# Shaping a nanobody against biotin carboxyl carrier protein

Biotin carboxyl carrier protein ferries biotin between the active sites of a carboxylase. Our target comes from Priestia and may be one domain of that protein. The site is a largely hydrophobic patch of strands and neighbouring loops.

Target: MISHEFIMSPCYGIIEDILIQIHSQIYEGEPLFKIRNREGNIETVRVELSGKIHSLEVQKGDRVIPGVVLAFVKEDSFLIENQ

Starting nanobody: EVQLVESGGGLVQPGGSLRLSCAASGRTEDIGFMAWYRQAPGKGRELVAGIANNGGTIYADSVKGRFTISRDNAKNTLYLQMNSLRPEDTAVYYCVAILASSGVVSLSNEDYFDYWGQGTLVTVSS

Co-folded model of the target and the binder:
């Protein structure tokens, strides 16, 4: 099954923490990853999507650049704005 | 701001080949994901292929094995090599992009893409 949704890194950095796991249900605005950027600050990855984590593409300590895939997600099947 | 300009469309016979190009300009370092969508006359837009910054690619089932998406980072240019073209491939082809800061991409929902080129027409006809 090919996922049509994925989460990507907003920045350069090192994966400091992964707050989700495969098959986790995620909700909009939930913290998903923590990335230590080049300035040494922690950026928290949050997304405006709810669904189930299909796969994780990174692990703690991985170097990331903007736009790399962090996880594939199966979005919840809503036809209208969620609540 | 990102601008996308497609080129390389034209008339080609069934079984022929064509290579589309998409030149990206502006804040191209902010782009997270790029793709090609197409729209046949009287139809909705559909995904053709996409490429992430880590080089991962996704293809629509209808084009797998015939089309190859690629990216030249030095030229900020996205390509679509189209081989074994069929009349069904006749469409306007759009280059699209989404910023990395958007955090999520949905390939089934074209509204997720912030930047669209004006399109280049591909006609496959005998």
């Amino acid at each position: 099954m090919i996922s049509h949704e994925f989460i990507m890194s907003p920045c350069y950095g090192i994966i400091e923490d992964i707050l989700i796991q495969i098959h986790s249900q995620i909700y909009e605005g939930e913290p998903l990853f923590k990335i230590r950027n080049r300035e040494g600050n922690i950026e928290t990855v949050r997304v405006e999507l709810s669904g189930k984590i299909h796969s994780l593409e990174v692990q703690k300590g991985d170097r990331v650049i903007p736009g790399v895939v962090l996880a594939f997600v199966k979005e919840d099947s809503f036809l209208i704005e969620n609540q | 701001e990102v601008q996308l300009v497609e080129s390389g469309g034209g008339l080609v016979q069934p079984g022929g080949s064509l290579r589309l190009s998409c030149a990206a300009s502006g804040r191209t370092e902010d782009i997270g994901f790029m793709a090609w969508y197409r729209q046949a006359p009287g139809k909705g837009r559909e995904l053709v292929a996409g490429i992430a910054n880590n080089g991962g690619t996704i293809y629509a089932d209808s084009v797998k094995g015939r089309f190859t998406i690629s990216r030249d980072n030095a030229k900020n240019t996205l390509y679509l090599q189209m081989n074994s073209l069929r009349p069904e491939d006749t469409a306007v082809y759009y280059c699209v992009a989404i910023l990395a800061s958007s955090g999520v991409v949905s390939l089934s929902n074209e509204d997720y893409f912030d930047y669209w080129g004006q399109g280049t027409l591909v006609t496959v006809s005998s």

All structures and binding effects here are computed, and none has been tested experimentally. Each step alters the reference, meaning the best design so far. Numbering is sequential along each chain, and CDR1 to CDR3 are the nanobody's binding loops.

## The CDR3 strand and CDR2 flank

The binder's CDR3 starts out paired, backbone to backbone, with target H4, F6 and M8. The first step substitutes S to W at position 108, where serine grazes target H4 and E5. The variant is expected to fall short of the reference. It has no reliable bound pose, perhaps because tryptophan is too bulky here.

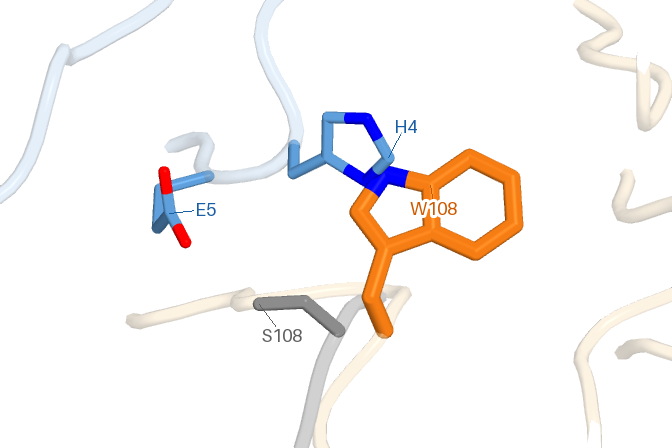
S to W at position 108, laid onto the earlier pose, with the old side chain gray, the new one orange, and target H4 and E5 blue. The close-ups each come from a single predicted structure, whose polar contacts are dashed; the text goes by what most predictions agree on, which may be fewer bonds.

Next comes G to I at position 103, whose backbone hydrogen-bonds to target M8. The computed verdict is detrimental. The variant cannot be placed with confidence, leaving the cause unclear.

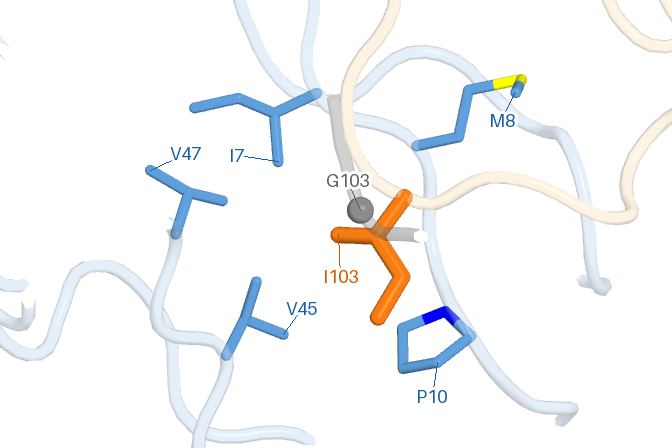
G to I at position 103, near target M8, P10 and V47.

In CDR2, the substitution is G to I at position 56, where glycine makes no lasting contact. The predicted outcome is an improvement, and this becomes the reference. I56 rests on target V69, and binder I58 gains contact with target F6. The added side chain probably covers hydrophobic surface that glycine cannot reach.

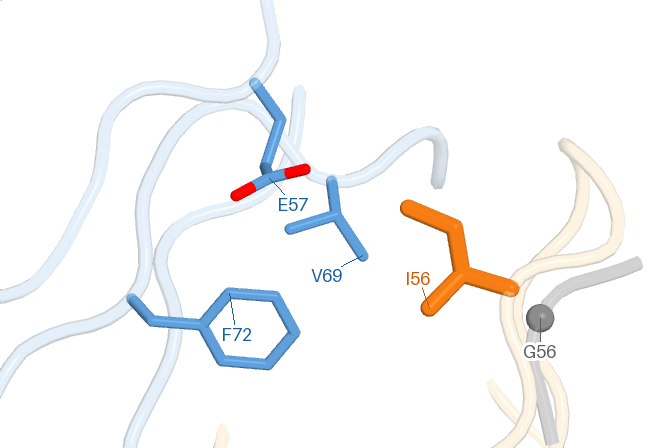
G to I at position 56, near target E57, V69 and F72.

## Around target F6, M8 and P66

Two CDR1 substitutions come together: G to L at position 32 and F to A at position 33. G32 brushes target M8 and G67, while F33 lies against target F6. The pair makes the modelled binder far less sticky, with no dependable pose. Crowding at 32 or losing the aromatic ring could be responsible.

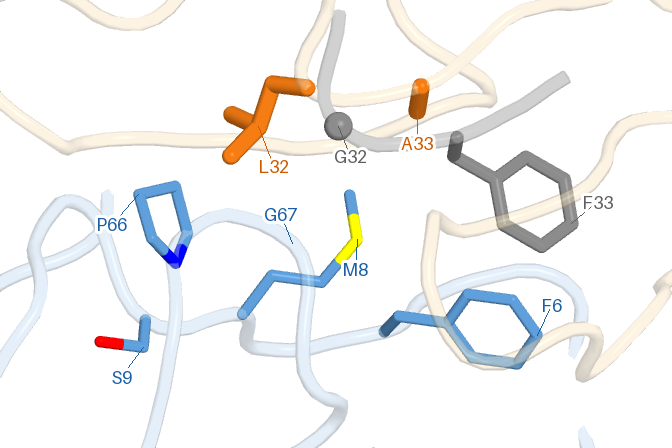
G to L at position 32 and F to A at position 33, near target F6, M8 and G67.

Consider S to T at position 102, a CDR3 residue that skims target M8. It is predicted to hurt binding. Threonine touches M8 just as lightly, so the contacts offer no explanation.

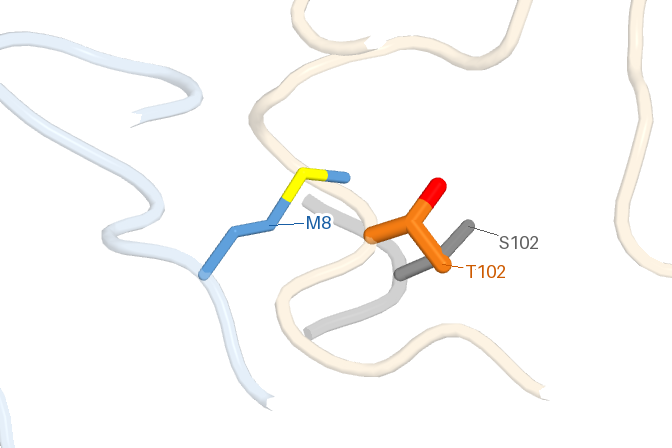
S to T at position 102, beside target M8.

Also in CDR3, A to M at position 100 accompanies Y to L at position 112. A100 sits against target P66, and Y112 grazes target E48. By the model's reckoning, the variant is a far weaker binder. No clear pose emerges. Methionine may overfill alanine's space, but the two effects cannot be separated.

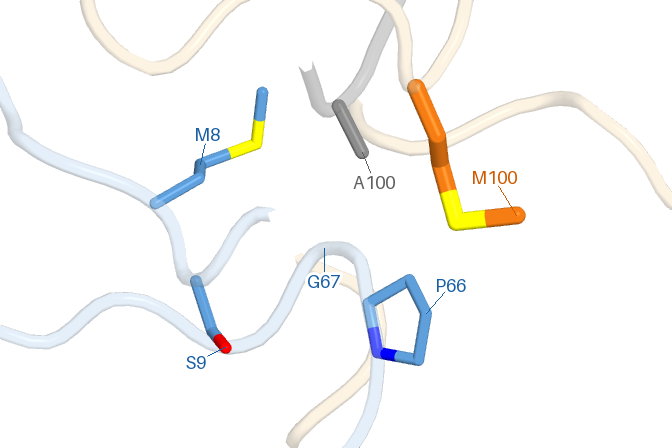
A to M at position 100, near target M8, P66 and G67.

Back in CDR2, N to Y at position 53 replaces a residue that hydrogen-bonds to the backbone of target P66 and leans on G67. The variant is expected to trail the reference. Y53 meets target I65 instead, and binder V104 loses target L49, suggesting that the large ring shifts the fit.

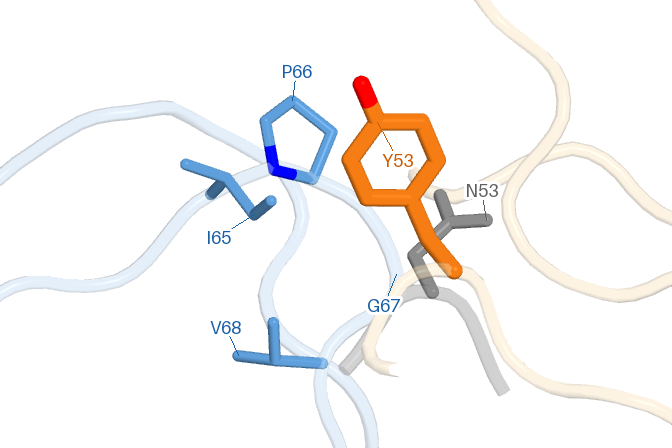
N to Y at position 53, beside target I65 through V68.

The next step is V to F at position 105. This CDR3 valine pairs with the backbone of target F6 and nestles against F6 and M8. The prediction is strongly detrimental. No trustworthy pose results, and the space is plausibly too tight for a ring.

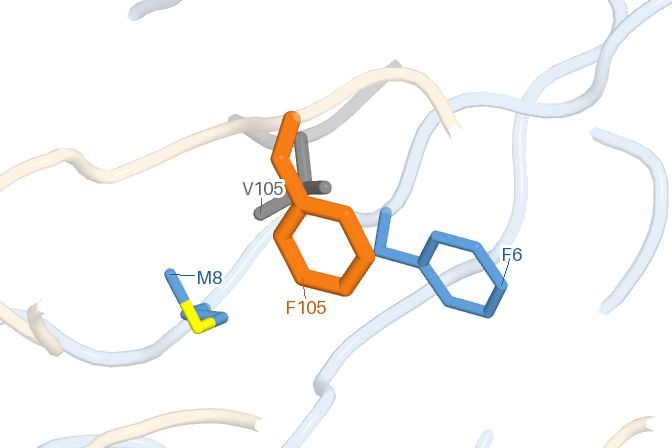
V to F at position 105, near target F6 and M8.

Now N to V at position 53 joins G to I at position 103. The old residues hydrogen-bond to the target backbone at P66 and M8 respectively, and N53 also contacts target G67. Predicted binding improves greatly, and both substitutions enter the reference.

V53 trades its hydrogen bond for packing against target I65, G67 and V68. I103 keeps its backbone bond and adds target P10, although binder I98 loses target M8. Better hydrophobic coverage is the likely gain. Since I103 alone is unfavorable, either V53 outweighs it or the two cooperate, and without V53 alone we cannot tell which.

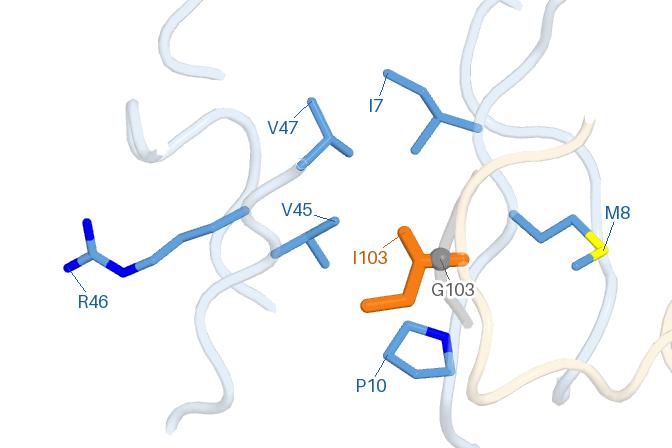
G to I at position 103, near target M8, P10, R46 and V47.

## The margins of CDR3 and CDR1

S to T at position 102 returns on this reference, where the serine has no steady contact. It leaves the modelled binder less sticky. T102 brushes target M8, and binder A100 gains a backbone hydrogen bond with target G67, neither of which explains the decline.

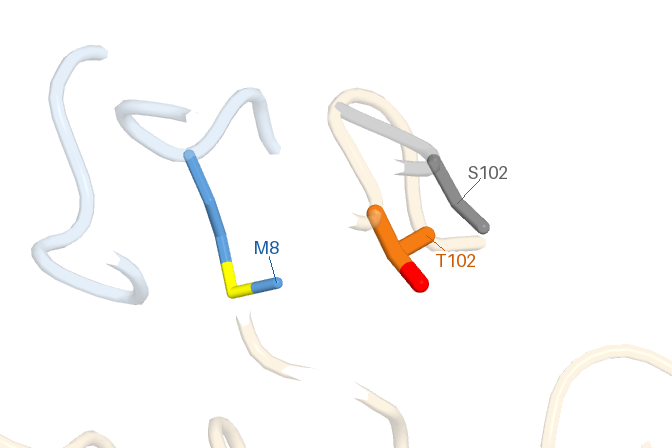
S to T at position 102, with target M8.

Take L to D at position 99, where CDR3 only just reaches target M8. It is predicted to hurt binding badly. That faint contact survives, but binder V53, I58 and V105 lose their packing on target V68, F6 and M8 respectively. A charge here may unsettle the loop and its neighbours.

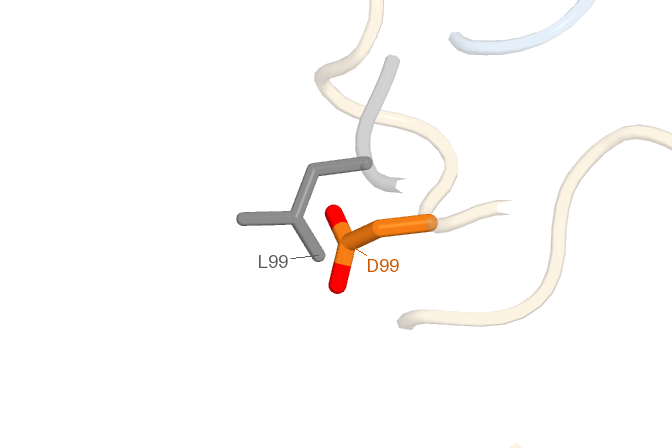
L to D at position 99, with no target residue close enough to draw.

In CDR1, I to L at position 31 alters a residue with no regular target contact. The model rates the variant a far weaker binder. Leucine makes no steady contact either, and binder A100 gains a backbone bond to target G67. The contacts do not explain the loss, though isoleucine's shape may support the loop.

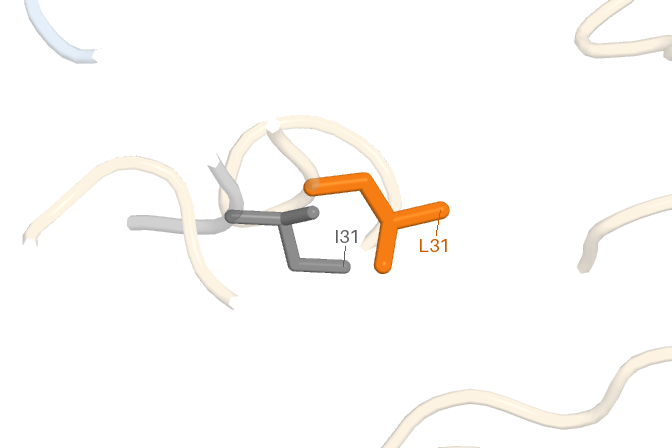
I to L at position 31, with no target residue in drawing range.

## Along the paired strand and its neighbours

P has no backbone NH to donate and restricts how a chain bends. This step substitutes L to P at position 107, where leucine pairs with the backbone of target H4 and contacts H4 and F6. The variant is expected to surpass the reference, and replaces it. P107 retains only the F6 contact, and binder I58 loses its own with F6. A stiffer CDR3 may repay those losses.

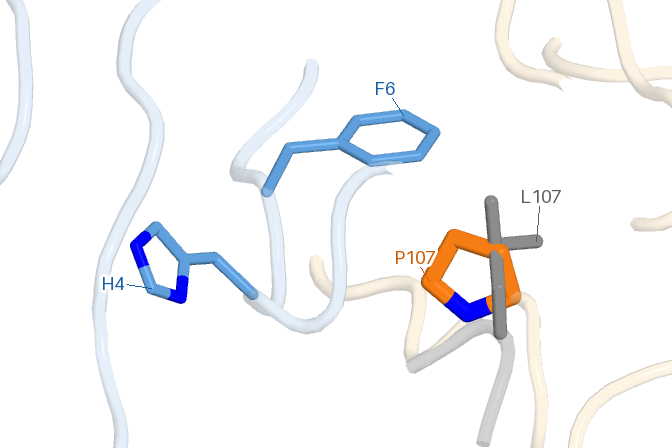
L to P at position 107, near target H4 and F6.

V to R at position 105 replaces the valine that is backbone-paired with target F6 and tucked against F6 and M8. The computed verdict is severely detrimental. Arginine keeps only M8, and binder V53 loses target V68 while binder I58 gains target F72. As with phenylalanine, a larger side chain seems incompatible with the strand pairing.

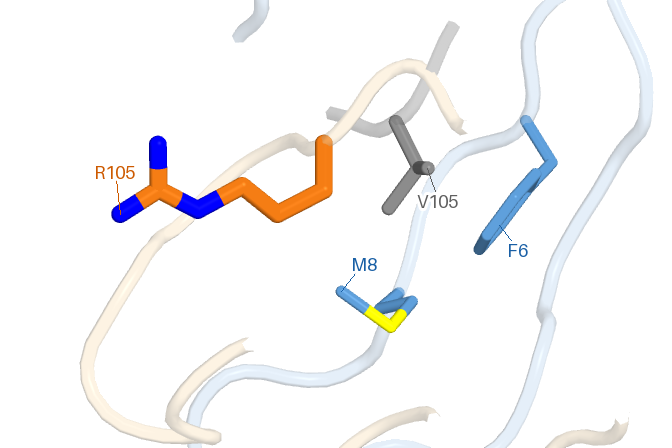
V to R at position 105, near target F6 and M8.

G to Y at position 32 comes with Y to H at position 59 in CDR2. G32 skims target M8 and G67, and Y59 skims target I2. The predicted outcome is a steep decline. Y32 presses on target P66 and G67, and H59 has no steady partner. Despite gains elsewhere, binder A100, V105 and S106 lose packing on target P66, F6 and E5 respectively. Y32 may displace CDR3, though its effect is not isolated.

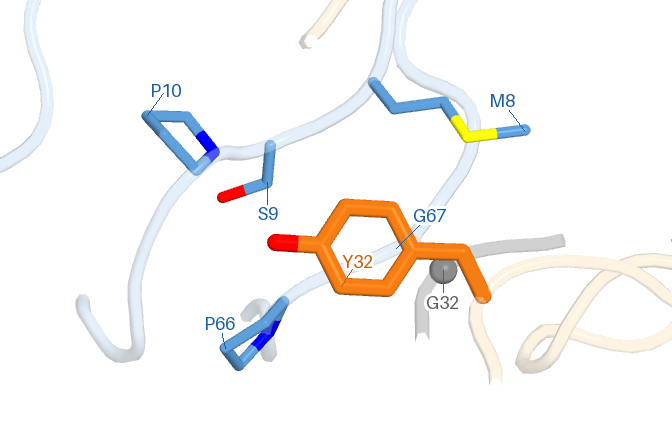
G to Y at position 32, near target M8, P66 and G67.

I to L at position 103 changes the residue that bonds to the backbone of target M8 and covers P10. The modelled binder is about as sticky as before, so the reference keeps isoleucine. Leucine preserves both contacts, suggesting that either shape fits.

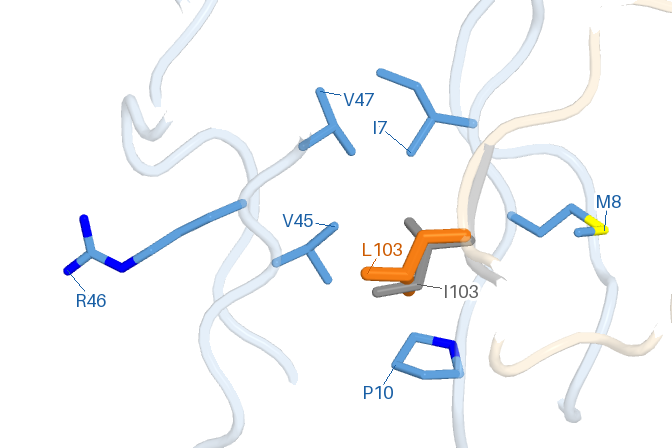
I to L at position 103, near target M8, P10 and V47.

Let's look at G to V at position 32, where glycine lightly touches target M8 and G67. It is predicted to hurt binding. Valine sits more fully on both, and binder N54 and I58 gain contacts, but binder A100 again loses target P66. Every variant with a side chain at 32 fares worse, so glycine probably leaves room that CDR3 needs.

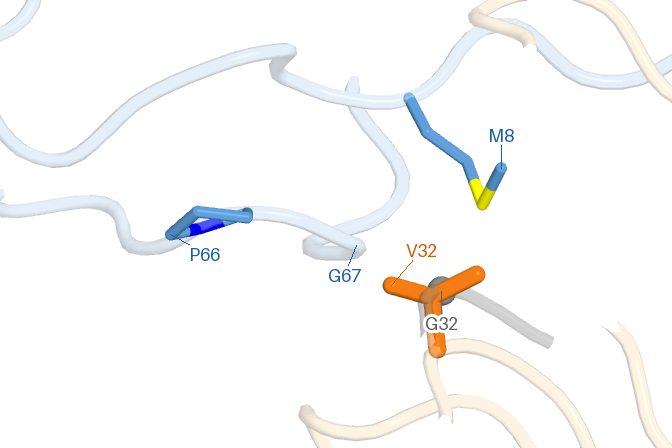
G to V at position 32, near target M8, P66 and G67.

F to L at position 33 is paired with I to F at position 58. The old residues rest on target F6 and I2 respectively. By the model's reckoning, binding is about equal, and the reference stays. L33 keeps F6, while F58 contacts both I2 and F6. Binder N54 and A100 gain hydrogen bonds to the target backbone as V53 loses target V68, so the changes may offset one another.

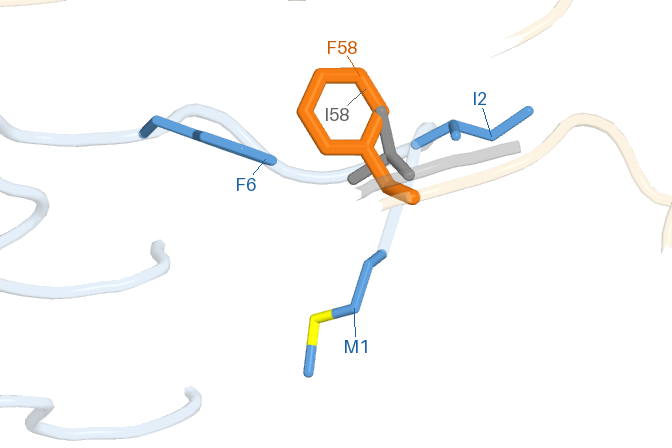
I to F at position 58, near target M1, I2 and F6.

## The whole interface

The best design carries N to V at position 53, G to I at positions 56 and 103, and L to P at position 107. It has a confidently modelled interface and is predicted to bind far better than the start.

Final nanobody: EVQLVESGGGLVQPGGSLRLSCAASGRTEDIGFMAWYRQAPGKGRELVAGIAVNGITIYADSVKGRFTISRDNAKNTLYLQMNSLRPEDTAVYYCVAILASSIVVSPSNEDYFDYWGQGTLVTVSS

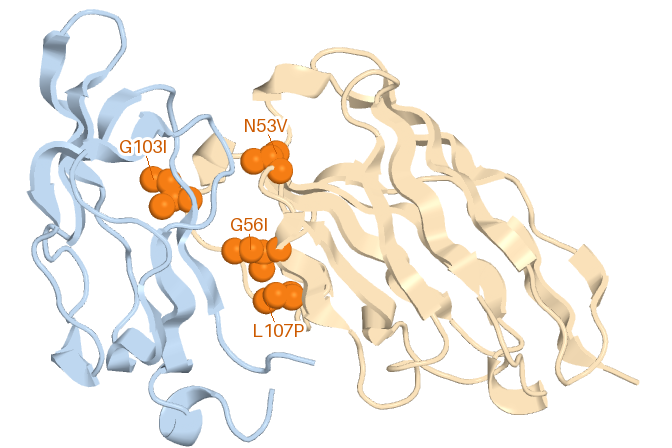
The final complex, with the target pale blue, the binder pale orange and the substituted side chains as orange spheres.

The predictions favor a CDR3 that pairs with the target backbone at F6 and M8, using a compact valine at 105 and, alongside V53, isoleucine or leucine at 103 over target P10. Around these, binder A100 meets target P66, V104 covers target V47 and L49, and S106 hydrogen-bonds to target E5. Proline is preferred to leucine at 107.

In CDR2, they favor branched hydrophobic side chains, with V53 on the target's I65 to V68 loop and I56 on target V69 and F72. In CDR1, position 33 meets target F6 with phenylalanine, or with leucine when paired with F58.

They disfavor a side chain at binder position 32, large residues at 105, tyrosine at 53, tryptophan at 108 and aspartate at 99. They also favor keeping binder I31 and S102, where even conservative substitutions cost predicted binding despite little contact with the target.